# A nanobody against the strands of YabP

An isoleucine flanked by acidic side chains marks one surface of YabP, a sporulation protein from unclassified Eubacteriales. This study followed a nanobody directed at that surface through successive substitutions. Every complex described here was a computer model, and every binding outcome a prediction drawn from such models, not a measurement.

Target sequence, possibly one domain of the protein: MVVNEKREAAVKHNISMDNRQRFSASGIVEVISFEESVIIIDTKQGVLVIKGKNLHIDKLNLETSEIELNGQIDSLTYNSNPKRKTKGFIKSLFK

Starting nanobody: DVQLQASGGGSVQAGGSLRLSCVASQNLSLFIAAGWYRQVPGSQRERVALILDEIKLYAGSVEGRFTISRDNAKNSIYLQMNNLKPEDSAVYYCRAYRGPFYWGQGTQVTVSS

Co-folded model of the target and the binder:
Amino acid sequence: MVVNEKREAAVKHNISMDNRQRFSASGIVEVISFEESVIIIDTKQGVLVIKGKNLHIDKLNLETSEIELNGQIDSLTYNSNPKRKTKGFIKSLFK
Amino acid sequence: DVQLQASGGGSVQAGGSLRLSCVASQNLSLFIAAGWYRQVPGSQRERVALILDEIKLYAGSVEGRFTISRDNAKNSIYLQMNNLKPEDSAVYYCRAYRGPFYWGQGTQVTVSS
Repeated sequence: MVVNEKREAAVKHNISMDNRQRFSASGIVEVISFEESVIIIDTKQGVLVIKGKNLHIDKLNLETSEIELNGQIDSLTYNSNPKRKTKGFIKSLFK
Repeated sequence: DVQLQASGGGSVQAGGSLRLSCVASQNLSLFIAAGWYRQVPGSQRERVALILDEIKLYAGSVEGRFTISRDNAKNSIYLQMNNLKPEDSAVYYCRAYRGPFYWGQGTQVTVSS
């Protein structure tokens, strides 16, 4: 282990969604914001913005990197590179 | 570590405007999200506005009246508050997220009827 570079545990980011009502995800880092119309989750693969109605978090375990939520889900949108991508967005406009 | 300094509070008549500023001690472009929260005595802090890249989110009670913006060159985020109401009276705090969360000191907003 010490000689082998610690493999950063590849915290897989998986999502599943049943009937646009129940949403589950792994590989989450933190819940940035939560309210009934929008939940914003920091994930290993980018910031995930979930929009909908009557959204609520059923389970959250940051030690296992897991979240479950319910409601009426209208959209799921990733911010592809949240820590540096304000500049990346501008670059794409100039290409 | 990271310090956030909020300012721009004050007293104003209902229907008036105020602009809050929050200056970060580190480059704001390094943060994933930033926003404004407010608190009245005896209550928990509530989210007023959040900016993440070009996405802006507002509490329903302030939508259409408040605007969040950021200026990376000035290392600042702003909250423009128009058509203020007595229920907007609170201590306003800025917050930033870069993995850990960082909070600024509050600035008092008082709206007279």

Residues are numbered sequentially along each chain, not by an antibody scheme. At the start, CDR3 residues R95, Y97 and F101 gathered around that isoleucine, target I32. In CDR2, L52 and L57 lay against target V47, V38 and I40, while D53 hydrogen-bonded to target N79. Framework R47 formed a salt bridge with target E35.

Each design was built from, and compared with, the best one so far, called the reference. All substitutions were in the nanobody.

## Design 1: Y58R

Y58, in CDR2, had no lasting contact with the target. With arginine there, the design was predicted to bind worse. R58 found no partner either, but the nanobody shifted and D53 lost its hydrogen bond to target N79. The tyrosine may have supported the loop indirectly.

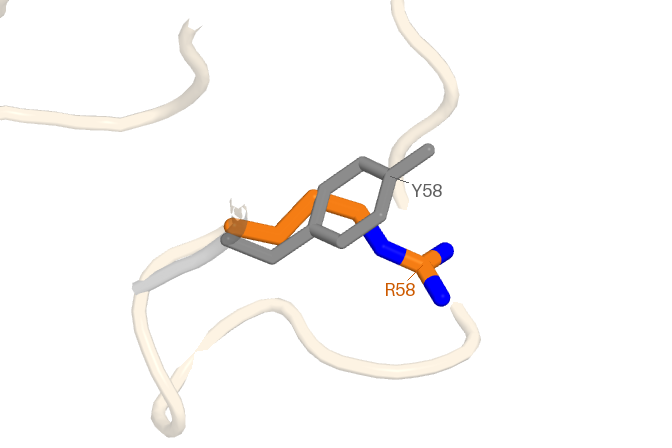
Y58R, with the old side chain gray and the new one orange; target residues, blue in these close-ups, are too distant to appear. Dashes in these pictures mark polar contacts in a single prediction; a bond that most other predictions lack is treated as absent in the text.

## Design 2: L50I and E54D

In CDR2, L50 only grazed target S33 and I40, and E54 had no regular partner. The pair outperformed the reference in silico and was carried forward. I50 rested against target I40, and D54 hydrogen-bonded to target S80. Nanobody A33, I55 and L57 also gained contacts, with target I32, N79 and V49 respectively. Earlier branching and a shorter acid plausibly fitted the surface more closely, though their contributions were not separated.

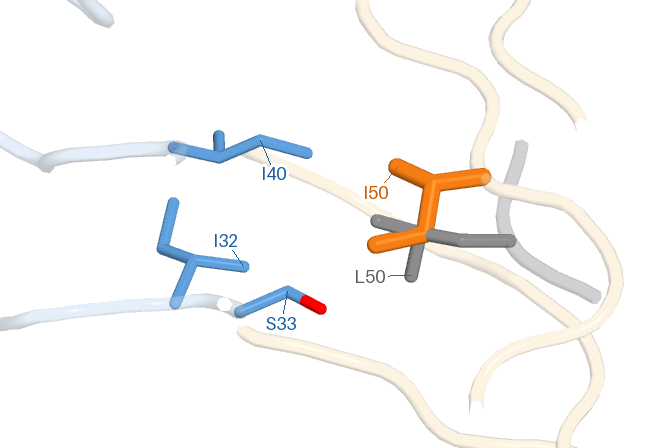
L50I beside target I32, S33 and I40.

## Design 3: R95K and Y97F

R95 donated a hydrogen bond to the backbone of target I32. Y97 lay against target E30, I32 and D42 and hydrogen-bonded to D42. Conservative as they looked, the substitutions were predicted to be severely damaging, and no reliable binding mode emerged. Phenylalanine lacks the hydroxyl and lysine the guanidinium group, so either or both hydrogen bonds may have mattered.

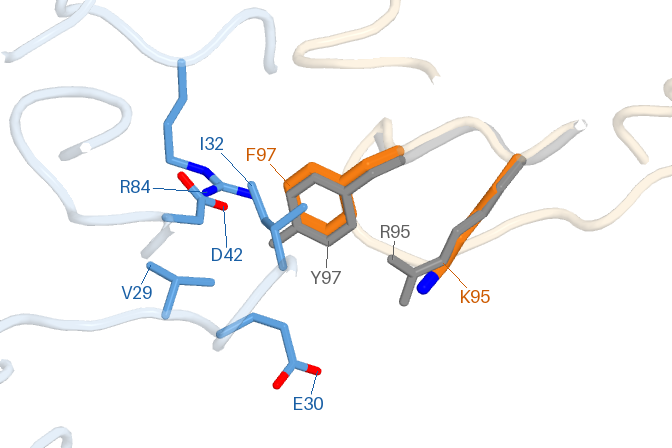
R95K and Y97F superimposed on the reference pose, near target E30, I32 and D42.

## Design 4: S29H and F101M

S29, in CDR1, made a backbone hydrogen bond with target K85, and F101 covered target E30 and I32. This design was predicted to bind far worse. H29 had no stable contact, M101 touched only E30, and the nanobody moved, parting its A33 from target I32. A flexible chain may have covered the isoleucine less well than a flat ring.

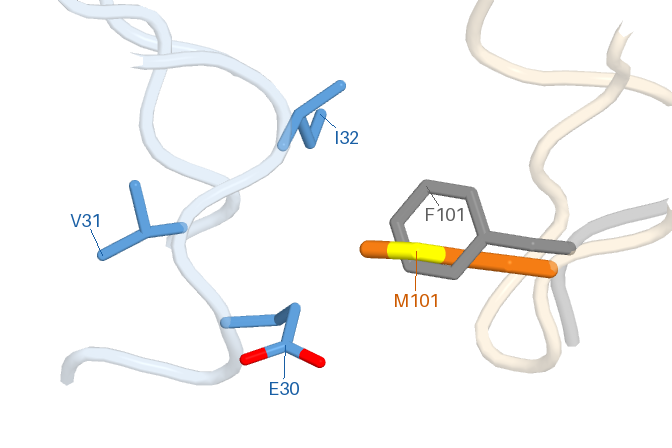
F101M with target E30, V31 and I32.

## Design 5: D54A and L57F

D54 hydrogen-bonded to target S80, while L57 sat against target I40 and V49. The variant underperformed in silico. Alanine could not make the bond, and although F57 kept both partners, nanobody I50 and I55 lost theirs. The missing polar anchor or the bulkier ring could have unsettled CDR2.

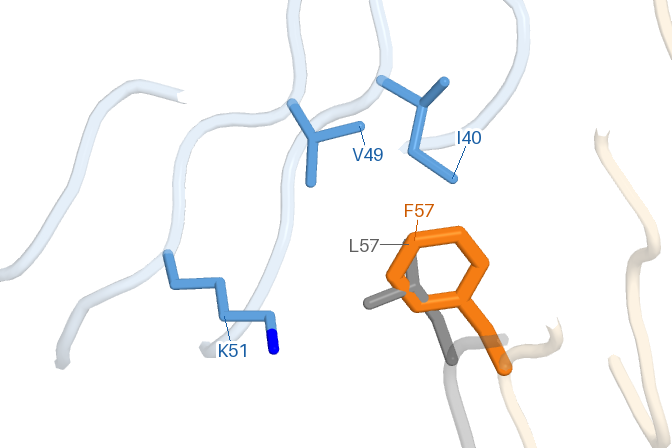
L57F with target I40, V49 and K51.

## Design 6: D54S and Y97K

These substitutions replaced the partner of target S80 and the ring spanning target E30, I32 and D42. Together they were predicted to impair binding greatly, leaving the nanobody's placement uncertain. Lysine offered a charge complementary to the acids, but perhaps could not replace the ring's broad surface; the shorter serine may also have contributed.

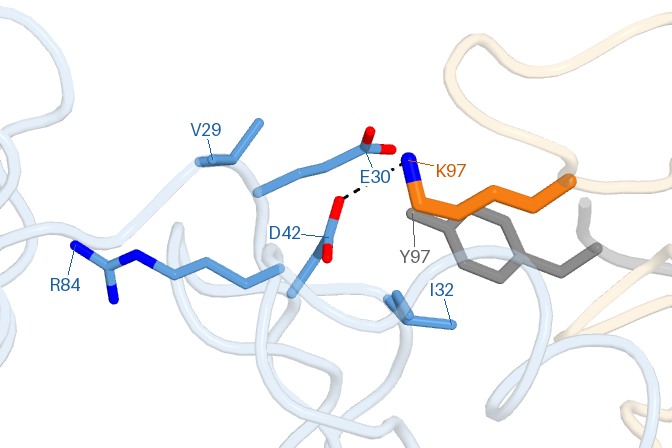
Y97K near target E30, I32 and D42.

## Design 7: I50P and I55L

I50 contacted target I40, and I55 leaned on target N79. Predicted binding was much worse, and the complex could not be modeled with confidence. Proline removes a backbone NH and restricts the chain, making distortion at the base of CDR2 a plausible cause, although the leucine was not tested alone.

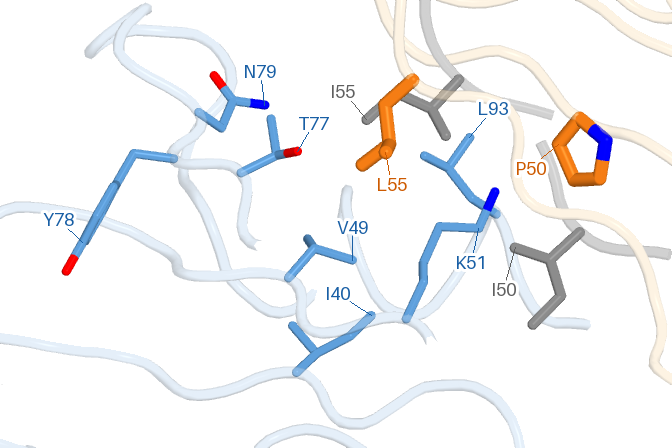
I50P and I55L with target residues including I40, V49 and N79.

## Design 8: L30R and F101R

L30, in CDR1, only brushed target K85, whereas F101 lay over target E30 and I32. The double arginine variant underperformed by a wide margin in silico and had no dependable pose. R101 would bring a charge to the hydrophobic I32, and R30 might repel K85.

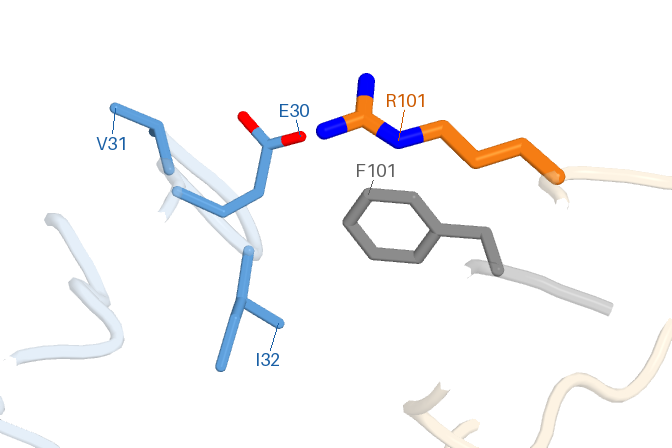
F101R superimposed on the reference pose, beside target E30, V31 and I32.

## Design 9: F101W

Here the ring over target E30 and I32 was enlarged, with no other change. The substitution was predicted to impair binding. W101 hydrogen-bonded to E30 and still touched I32, and nanobody I55 and L57 picked up target V49 and V38. However, nanobody A33, I50 and I55 lost their contacts with target I32, I40 and N79. The larger ring apparently disturbed the fit more than its hydrogen bond repaid.

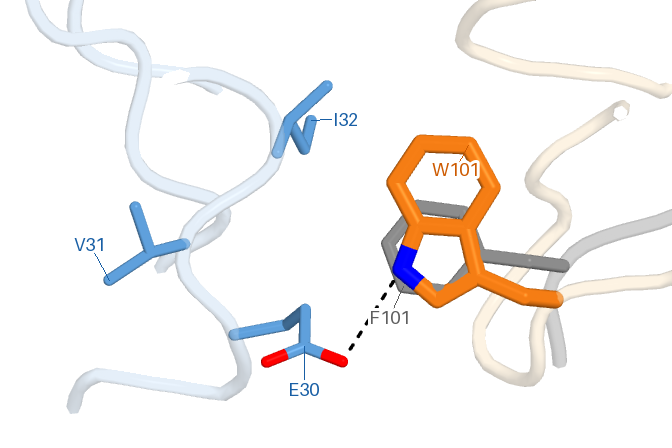
F101W with target E30, V31 and I32.

## Design 10: A33P and L52P

Nanobody A33 touched target I32, and L52 rested on target V47. The two prolines were predicted to be highly damaging, and no credible complex resulted. Either could have bent the backbone at a contact point, in CDR1 or CDR2.

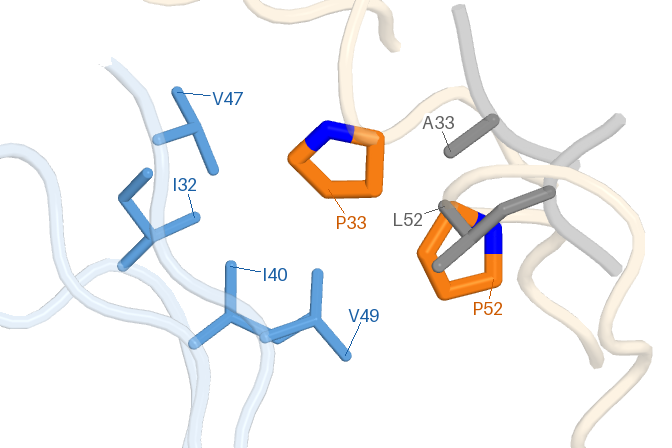
A33P and L52P with target I32, I40, V47 and V49.

## Design 11: L30I and D53L

L30 had only a glancing contact with target K85, while D53 hydrogen-bonded to target N79. The design was predicted to bind far worse, with no well-defined pose. Leucine cannot form that side-chain bond and probably suited the polar target loop poorly, though an effect of the isoleucine could not be excluded.

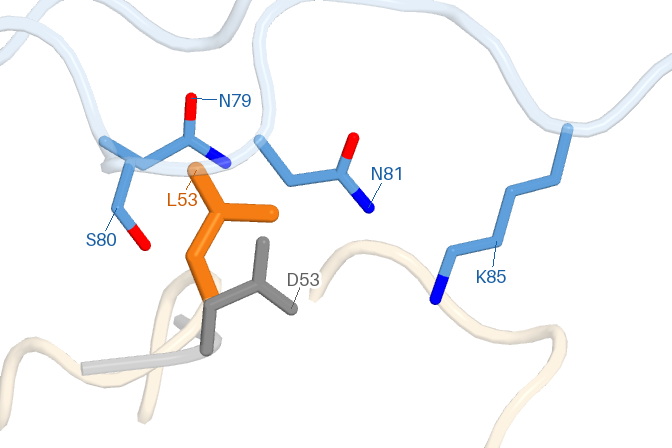
D53L superimposed on the reference pose, near target N79, S80, N81 and K85.

## Design 12: S29D and A34L

In CDR1, S29 had its backbone hydrogen bond with target K85, and A34 made no steady contact. The pair was predicted to be advantageous and became the new reference. Neither D29 nor L34 engaged the target consistently, so contacts did not explain the gain. Longer-range attraction to K85 or better filling within the nanobody remained conjectures.

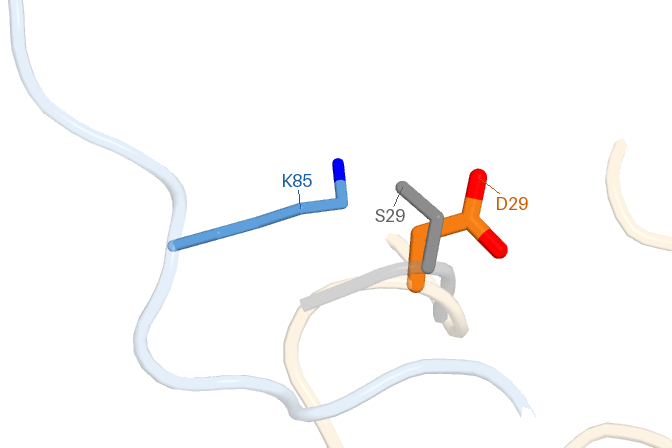
S29D near target K85.

## Design 13: I55L and F101H

I55 lay against target N79, and F101 against target E30 and I32. This combination underperformed the reference in silico. L55 merely skimmed target V49 and N79, and H101 hydrogen-bonded to E30 but no longer covered I32. Nanobody L52 gained a backbone hydrogen bond with target N79, while A33 lost target I32 and D54 its bond to target S80. Polar contact with E30 again seemed a poor exchange for a close hydrophobic fit.

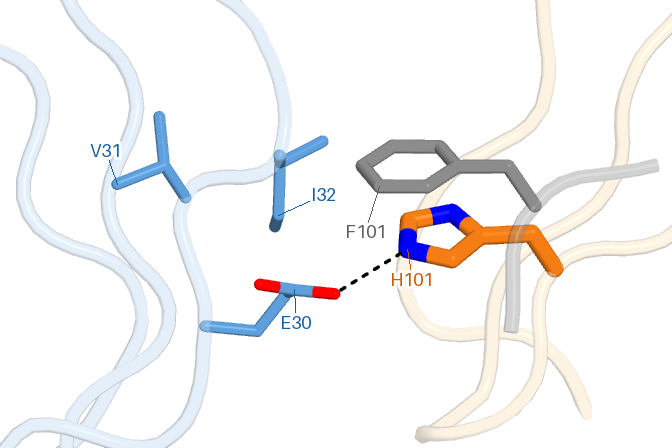
F101H with target E30, V31 and I32.

## Design 14: F31E and F101W

F31, in CDR1, lightly touched target K83, and F101 covered target E30 and I32. A large drop in binding was predicted. E31 found no partner, while W101 kept both contacts and hydrogen-bonded to E30. The nanobody shifted: I55 and L57 gained target V49 and V38, but A33, R47 and I50 lost packing against target I32, E35 and I40. Tryptophan alone had cost less on the earlier reference, suggesting that F31E added to the harm.

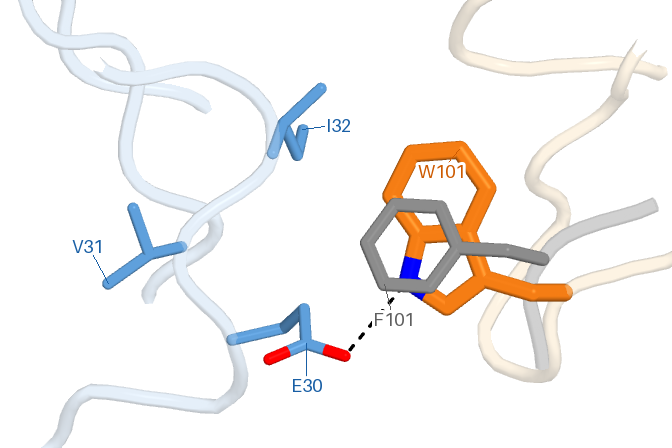
F101W beside target E30, V31 and I32.

## Design 15: A33S

The methyl group of nanobody A33 met target I32. Adding a hydroxyl was predicted to be damaging. The serine made only marginal contact with I32, the pose changed, and nanobody I50 and D54 lost their hold on target I40 and S80. A polar group was probably unwelcome against the isoleucine.

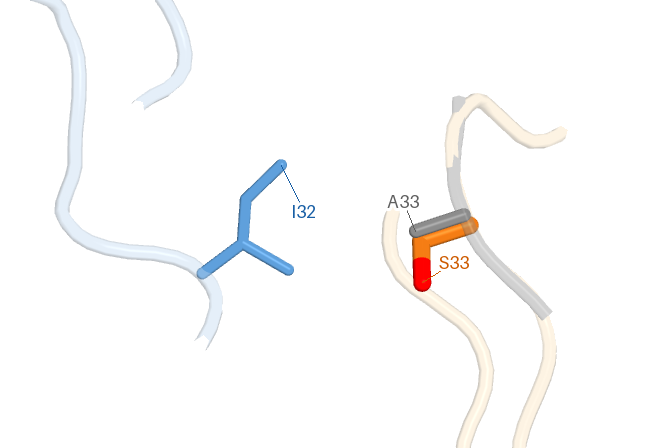
A33S beside target I32.

## Design 16: K56I

K56, in CDR2, had no persistent target contact. Isoleucine was predicted to improve binding and was retained. I56 did not engage the target either, so the benefit appeared indirect. A β-branched residue may have steadied the stretch between the contacting I55 and L57, or removing the charge may have helped.

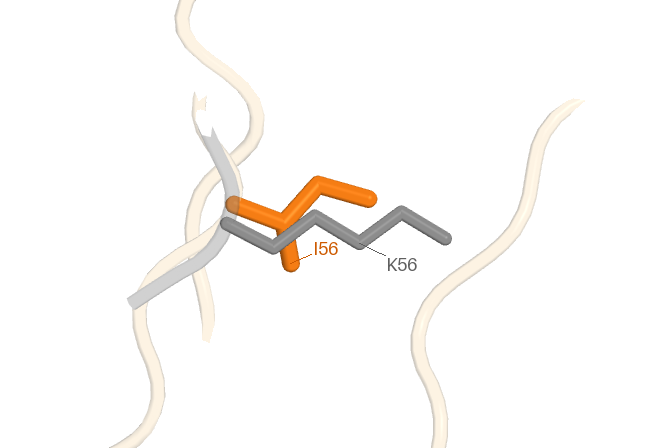
K56I, with no target residue close enough to be drawn.

## Design 17: L52F and Y97R

L52 now rested on target I40 and V47, and Y97 still spanned target E30, I32 and D42. The variant fell far below the reference in predicted binding and could not be placed reliably. As with lysine, a positive charge may have been no substitute for tyrosine, while F52 may have crowded its site.

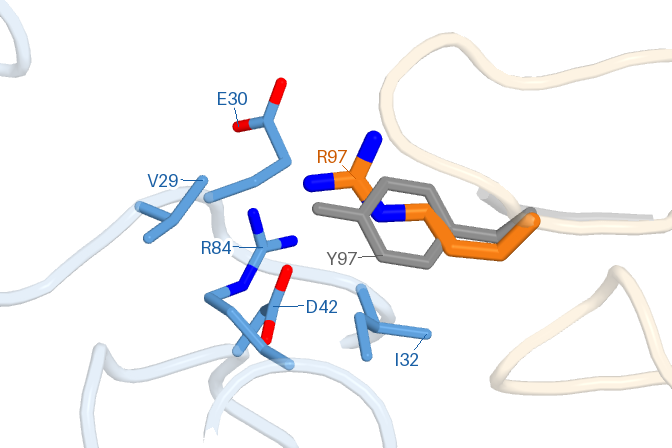
L52F and Y97R superimposed on the reference pose, with target residues including E30, I32 and D42.

## The final design

Design 16 was the best overall, carrying S29D, A34L, L50I, E54D and K56I. It was predicted to bind far better than the starting nanobody, with a confidently modeled interface.

Final sequence: DVQLQASGGGSVQAGGSLRLSCVASQNLDLFIALGWYRQVPGSQRERVAIILDDIILYAGSVEGRFTISRDNAKNSIYLQMNNLKPEDSAVYYCRAYRGPFYWGQGTQVTVSS

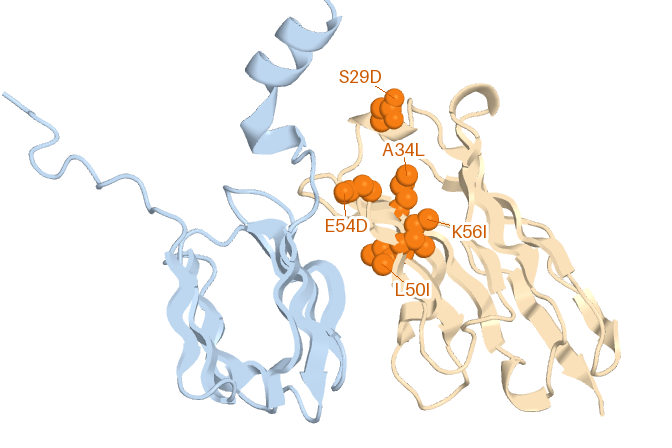
The final complex, with the target pale blue, the nanobody pale orange and the side chains that differ from the start as orange spheres.

## What the target asks of a binder

The predictions favored close, largely nonpolar cover for target I32: a small alanine at nanobody position 33 and phenylalanine at 101, alongside R95 bonding to the target backbone and Y97 bonding to target D42. The evidence was cleanest for A33 and F101, where single substitutions lowered predicted binding. R95 and Y97 were changed only in pairs.

Over target I40, V47 and V49, the favored side chains were aliphatic: I50, L52 and L57. Nanobody I55 met target N79, and the short acid D54 bonded to target S80. In the final model, framework Y37 and R47 added a hydrogen bond to target S33 and a salt bridge to target E35. Positions 29, 34 and 56 made no steady contact, yet designs changing them improved predicted binding.

The models argued against prolines at contact positions, against exchanging the CDR3 rings for positive charges despite the nearby acids, and against gaining a hydrogen bond to target E30 at the expense of the fit around target I32 and I40.